# Editing a minibinder against ribonuclease VapC

The starting design is a 68-residue minibinder that lays its first helix across a largely helical face of ribonuclease VapC from Actinomycetes. All structures and binding outcomes here are computed predictions, and none comes from an assay.

Target sequence: MIVCDTGPLVAAALAEDDHHHACVELFTGLHLAGRALLVPPTVVAEVGYLLAREAGAAVEAMFLDSIADGDFRVADLLPDDYRRAADLVRRYRDLPLGTTDATVIALTERLGLTEVATLDRRHFAVVRPQHVDGLVLLP

Starting design: MKILLDDNPSFLFFLIMKLAREYQENNKSPEGDEEARRAVKTLEDMADNGASAEEIVKKKEELEKAAQ

Folding the sequences together gives this model.
């Protein structure tokens, strides 16, 4: 299982994005390998907003349909994930680490996962997760 | 939805993911994985070469049938 951040999903969905081809290849390769693509609700909301803004409601709806069809799996956040995310936001306020990224990290820690899809390598490389020495960042 | 697809190439990713899922569900061998990757590359190449959304959707449907 791999936790997905907002950046790669938006890049894969927007043909003009500089990272479009790399992110499309990433997700199709992971999907063909039978790897579950986990998305926290915070990422769903952020992707939906950006797709609506940049490409329109039809593309946003296609993203939501892809979740309903099982191409991405929503992983719900627990109260303790929000507590952990708040601690991360406070600790890394100088980056700054935002709520969405903090929930990606908290979810990854709780599930014992090591791989994250993100284009924000600077933020994710700096943050020290609790369960491993570092996250493996994809692509 | 067809009219929106014709005017918005951003749909390609979601069509590719759906195609990959169909291949993965119908063929779980190394040979099937290679066939799926070739099918995905076919759609990507069509998009890169300026194929319309309608042409890409039609090709995707053909590739899905071949996966069955």
């Amino acid at each position: 299982m791999i936790v997905c951040d907002t950046g790669p999903l938006v890049a894969a969905a927007l043909a003009e994005d500089d990272h479009h081809h790399a992110c499309v290849e990433l997700f199709t390769g992971l999907h063909l390998a039978g790897r579950a693509l986990l998305v926290p609700p915070t990422v769903v909301a952020e992707v939906g907003y950006l797709l609506a803004r940049e490409a329109g409601a039809a593309v946003e709806a296609m993203f939501l349909d892809s979740i309903a069809d099982g191409d991405f799996r929503v992983a719900d956040l627990l109260p303790d994930d929000y507590r952990r995310a708040a601690d991360l936001v406070r600790r890394y306020r100088d980056l700054p680490l935002g709520t969405t990224d903090a929930t990606v990290i908290a979810l990854t820690e709780r599930l014992g996962l090591t791989e994250v899809a993100t284009l924000d390598r600077r933020h994710f490389a700096v943050v020290r997760p609790q369960h491993v020495d570092g996250l493996v960042l994809l692509p | 939805m067809k009219i929106l697809l014709d005017d918005n190439p951003s749909f390609l990713f979601f069509l590719i993911m759906k195609l990959a899922r169909e291949y993965q569900e119908n063929n779980k061998s190394p040979e099937g994985d290679e066939e799926a990757r070739r099918a995905v590359k076919t759609l990507e190449d069509m998009a890169d070469n300026g194929a319309s959304a309608e042409e890409i959707v039609k090709k995707k449907e053909e590739l899905e049938k071949a996966a069955q």

On binder helix 1, F11, F13 and F14 cover a nonpolar patch that includes target A13, F27, M62 and F63, while R21 pairs with target D71. The preceding loop lies against target A55 and V59, and helix 2 touches target L32.

Each round edits the incumbent, the best design so far. Residues belong to the binder unless marked as the target's.

## Round 1: I16->M and K18->M

In helix 1, I16 rests against target V24 and T28, and K18 grazes target D71. With I16->M and K18->M installed, the design is predicted to bind about as well as the incumbent. M16 keeps the same partners and M18 only brushes the target, which may explain the tie. Neither edit is kept.

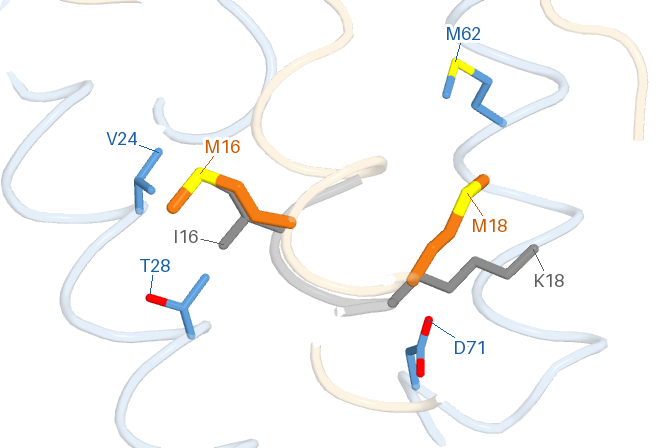
I16->M and K18->M, with old side chains in gray, new ones in orange, and target V24, T28, M62 and D71 in blue. Dashes in these pictures mark polar contacts in a single prediction; the discussion ignores those that don't recur across predictions.

## Round 2: S10->N

Loop residue S10 hydrogen-bonds to the backbone of target A13 and touches target V59. In silico, S10->N should raise affinity. Asparagine bonds to the backbone of target A15 instead and meets target L14, A55 and V59, while Q24 gains a hydrogen bond to target H31. The longer side chain probably adds packing while still satisfying a backbone group. This variant becomes the incumbent.

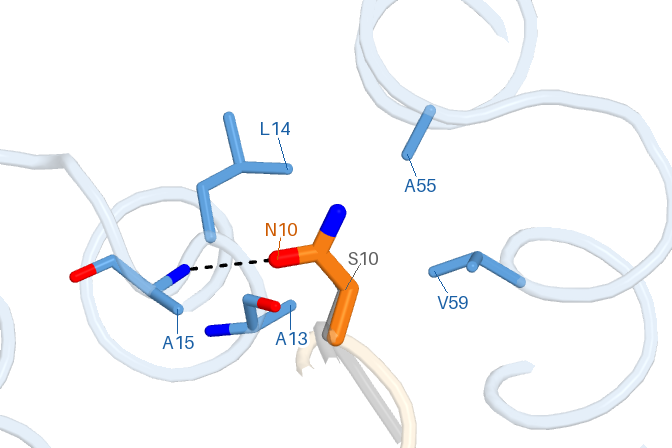
S10->N beside target A13, L14, A15, A55 and V59.

## Round 3: A20->H

A20, in helix 1, sits against target L32. For the A20->H mutant, predicted binding is greatly diminished, and no reliable bound arrangement emerges. An imidazole ring is probably too bulky for a space that suits a methyl group. Alanine stays.

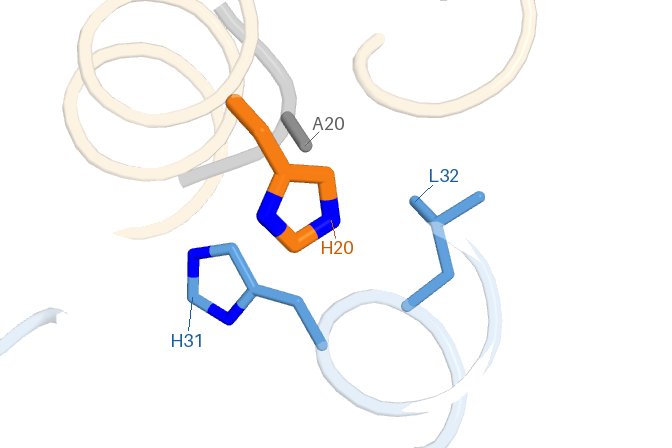
A20->H near target H31 and L32.

## Round 4: F13->W

F13 reaches from helix 1 into a pocket formed by target A12, A13, V24, F27 and F72. With F13->W in place, the design is expected to be an inferior binder. Tryptophan keeps those partners, but M17 leaves target F27 and T28, and a salt bridge to target D69 passes from R21 to K18. The larger ring may shift how the helix sits. The edit is dropped.

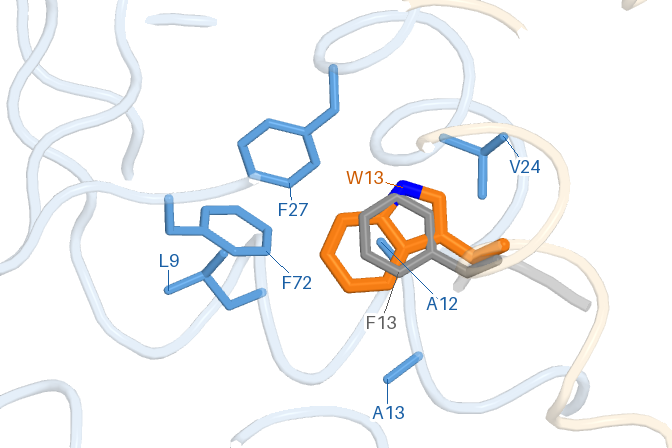
F13->W among target A12, A13, V24, F27 and F72.

## Round 5: F13->A and Q24->M

F13 fills that pocket, while Q24, farther along helix 1, hydrogen-bonds to target H31 and the backbone of target L32. In silico, the two edits should lower affinity sharply, and the binder can no longer be placed with confidence. Alanine would leave a cavity and methionine cannot replace the amide's hydrogen bonds, so either could be responsible. Both are discarded.

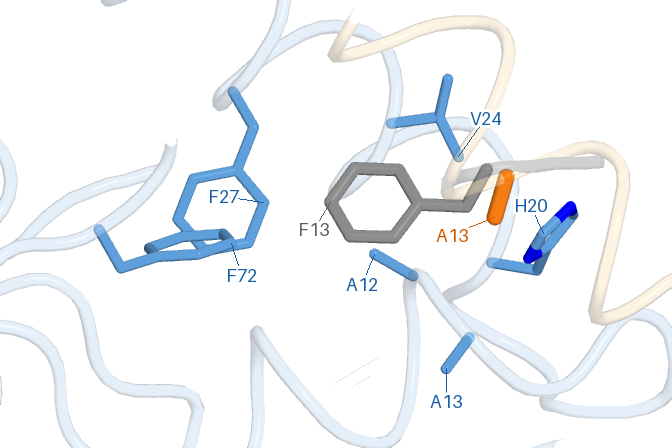
F13->A among target A12, A13, V24, F27 and F72.

## Round 6: N10->M and D33->L

N10 bonds from the loop to the backbone of target A15, and D33 in helix 2 skims target L32. The double mutant shows diminished binding in the prediction. M10 contacts target A13, L14, A55 and V59, and L33 settles on target L32, but the backbone bond disappears, as does the bond from Q24 to target H31. Added nonpolar contact apparently fails to repay these losses. The incumbent stands.

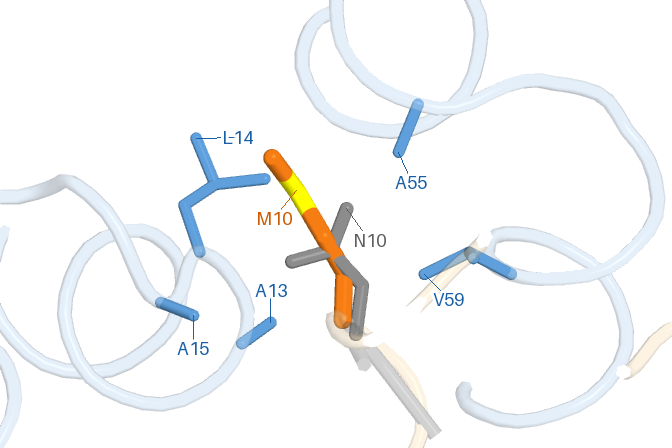
N10->M beside target A13, L14, A15, A55 and V59.

## Round 7: F11->W and Q24->N

F11, early in helix 1, lies on target A58, V59 and M62, while Q24 bonds to target H31 and L32. With both edits installed, the model gives a roughly equivalent binder. W11 retains only target M62 and N24 makes only glancing contacts, though M17 gains target F72. Gains may offset losses, but the contacts do not clearly explain the tie. Neither edit is carried forward.

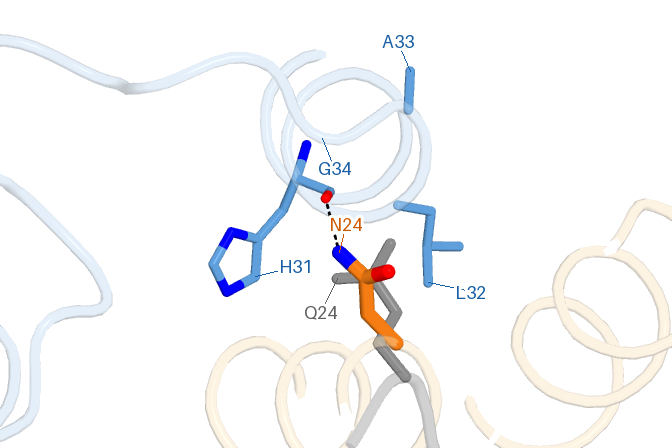
Q24->N near target H31, L32, A33 and G34.

## Round 8: M17->V and K28->P

M17, midway along helix 1, touches target F27, T28, H31 and D71. K28, in the following loop, has no lasting target contact. In silico, this pair should raise affinity. V17 meets target H31, D71 and F72, and K18 forms salt bridges with target D69 and D71, although R21 trades its salt bridge to target D69 for a backbone hydrogen bond. The shorter valine may let the helix settle toward these acids, and P28, still off the interface, may stiffen the loop. Their contributions cannot be separated, and both enter the incumbent.

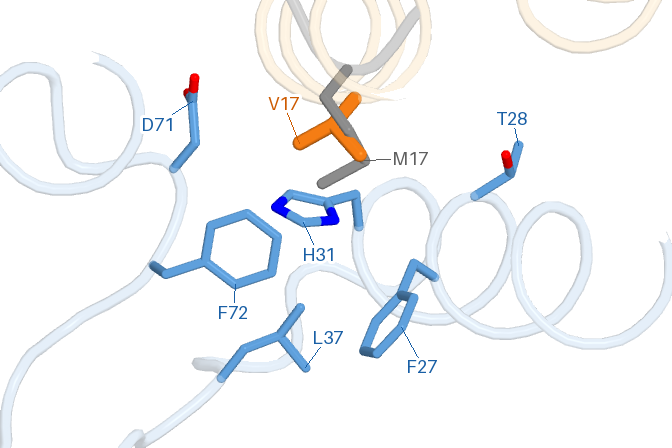
M17->V among target F27, T28, H31, D71 and F72.

## Round 9: R37->D

R37, in helix 2, forms a salt bridge with target E25 and leans on target L32. In the R37->D mutant, computed binding is diminished. Aspartate loses the bridge and scarcely reaches target L32, and its negative charge probably repels target E25. Arginine is retained.

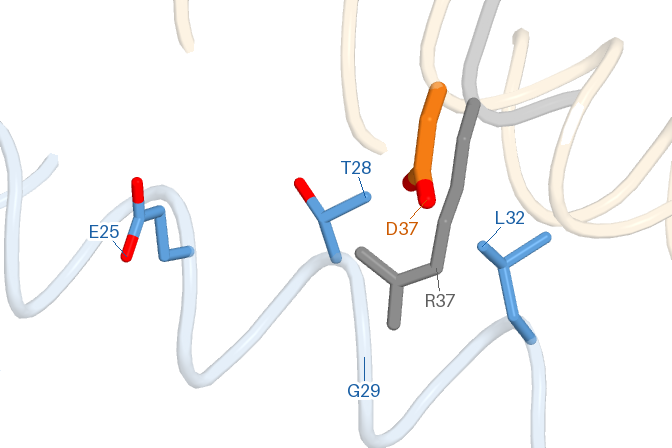
R37->D near target E25, T28, G29 and L32.

## Round 10: N10->M and F14->G

N10 ties the loop to the backbone of target A15, and F14 in helix 1 presses against target A13, M62 and F63. With these edits installed, the design is predicted to be a far inferior binder, with no dependable docking position. N10->M was part of a milder setback in round 6, which casts suspicion on glycine without isolating it. Glycine both removes the aromatic ring and tends to destabilize helices. Both edits are rejected.

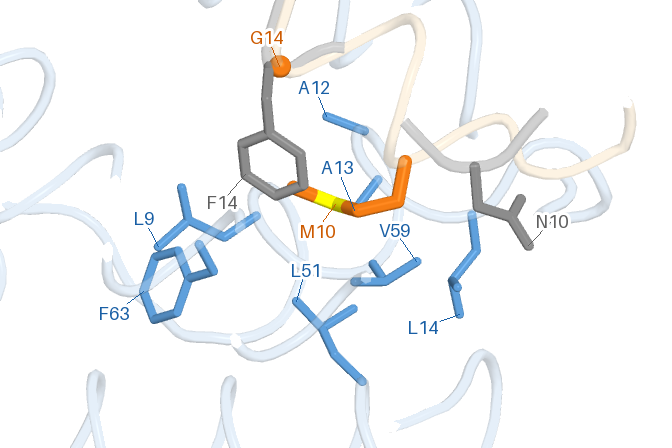
N10->M and F14->G overlaid on the incumbent's pose, with target A13, L14, V59 and F63.

## Round 11: F13->V

The F13 ring still spans target A12, A13, V24, F27 and F72. In silico, F13->V should leave affinity about the same. Valine holds target A12, A13 and V24 but misses both aromatic residues, suggesting that partial nonpolar filling of this pocket suffices. The incumbent keeps phenylalanine.

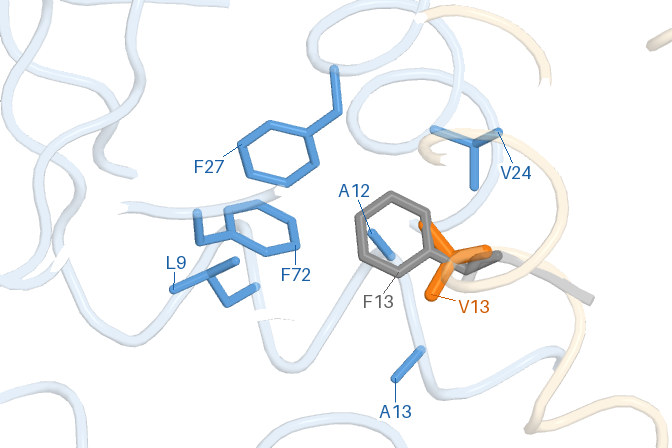
F13->V among target A12, A13, V24, F27 and F72.

## Round 12: F13->T

The same pocket-filling phenylalanine now becomes threonine. Predicted binding of this mutant is greatly diminished, and the complex has no trustworthy geometry. Threonine resembles valine in shape but has a hydroxyl in place of one methyl. The likely cost is burying that polar group in a nonpolar pocket, so the edit is set aside.

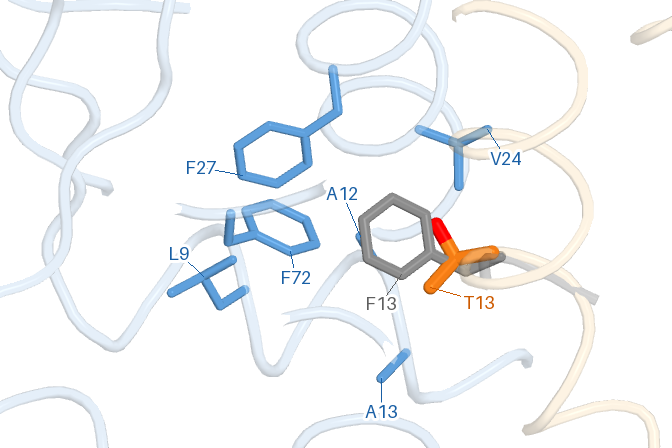
F13->T among target A12, A13, V24, F27 and F72.

## Round 13: D6->E and K18->R

Loop residue D6 has no stable target partner, while K18 in helix 1 bridges target D69 and D71. Carrying D6->E and K18->R, the design is expected to be a roughly equivalent binder. E6 remains unengaged, and R18 pairs with target D71 alone. Both edits conserve charge, which may be why little changes. Neither is adopted.

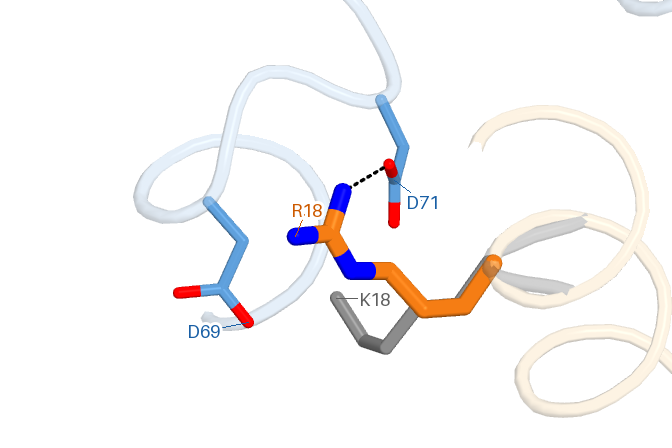
K18->R beside target D69 and D71.

## Round 14: P9->Y and Q24->N

Loop residue P9 makes no persistent target contact, and Q24 in helix 1 now rests on target H31, L32 and G34. In silico, these edits should raise affinity. Y9 just brushes target A15, while N24 lies against target H31 and L32 and hydrogen-bonds to the latter's backbone. That bond may help, as may freeing the loop from proline. Q24->N was part of a tie in round 7, with another partner edit and an earlier incumbent, so neither edit earns sole credit. Both join the incumbent.

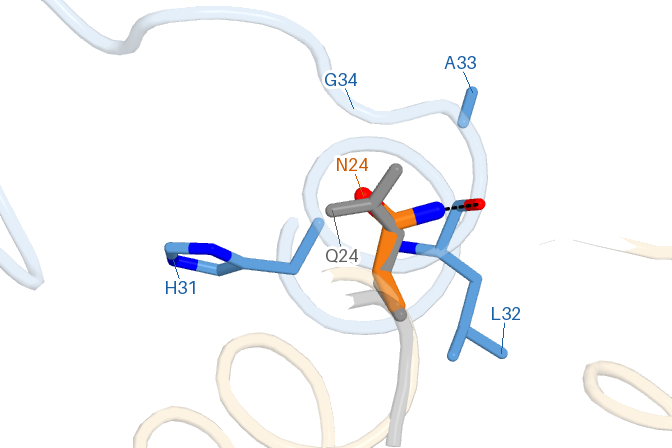
Q24->N beside target H31, L32, A33 and G34.

## Round 15: F13->W and A36->Q

F13 now contacts target A12, A13, F27 and F72, and A36 in helix 2 abuts target L32. Modelled binding of the double mutant is greatly diminished, with no convincing placement on the target. Tryptophan alone was unfavorable in round 4, and glutamine may add crowding around target L32, though it is never tested alone. Neither edit is kept.

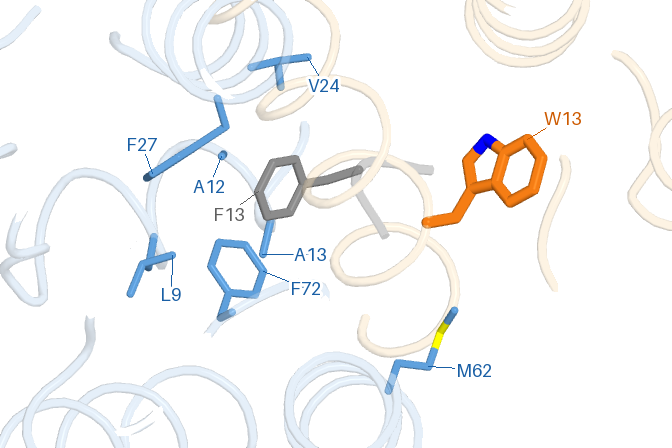
F13->W overlaid on the incumbent's pose, with target A12, A13, V24, F27 and F72.

## Round 16: N10->H and F11->W

In the loop, N10 touches target L14 and A55 and bonds to the backbone of target A15. Its helical neighbor F11 lies on target M62. With both edits installed, the design is predicted to be an inferior binder. H10 exchanges the backbone bond for one to target E16, and W11 gains no new partner. Since F11->W was part of a tie earlier, the lost backbone bond is a plausible but unproven cause. The incumbent stands.

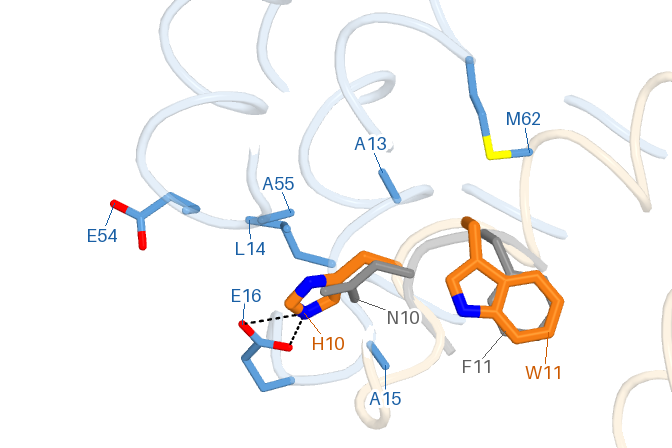
N10->H and F11->W near target L14, A15, E16, A55 and M62.

## The resulting design

The best design comes from round 14 and carries P9->Y, S10->N, M17->V, Q24->N and K28->P. It is predicted to bind far better than the starting design, with a confidently modelled interface.

Final sequence: MKILLDDNYNFLFFLIVKLAREYNENNPSPEGDEEARRAVKTLEDMADNGASAEEIVKKKEELEKAAQ

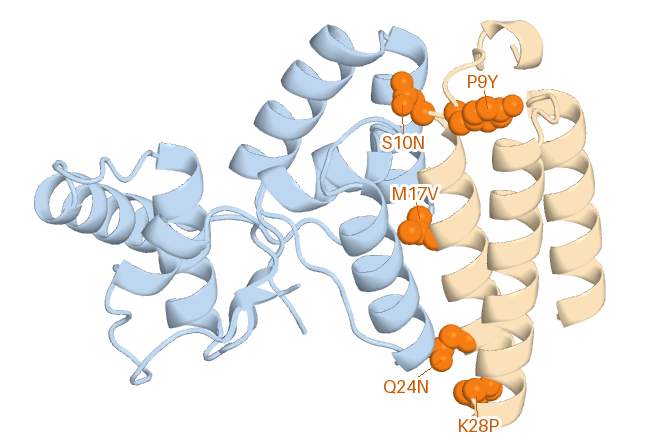
The whole final complex, with the target in pale blue, the binder in pale orange, and side chains that differ from the start as orange spheres.

## What this target wants from a binder

The predictions favor a nonpolar face on helix 1. F11 and F14 cover the region around target M62, I16 meets target V24, and V17 meets target H31 and F72. Position 13 needs a hydrophobic side chain of suitable size: phenylalanine and valine both serve, whereas tryptophan fares worse and threonine far worse.

Around this core, they favor amides that reach the target's backbone, most clearly asparagine at 10 and less certainly at 24. They also favor positive charges at 18 and 21, facing target D69 and D71, and at 37, facing target E25. Y9 with N24, and V17 with P28, are supported only as pairs.

Near target L32, the predictions favor a small side chain at 20 and perhaps at 36. They argue against an acid at 37 and, on the evidence of paired edits, against stripping the side chain at 13 or 14 or giving up the backbone hydrogen bond at 10.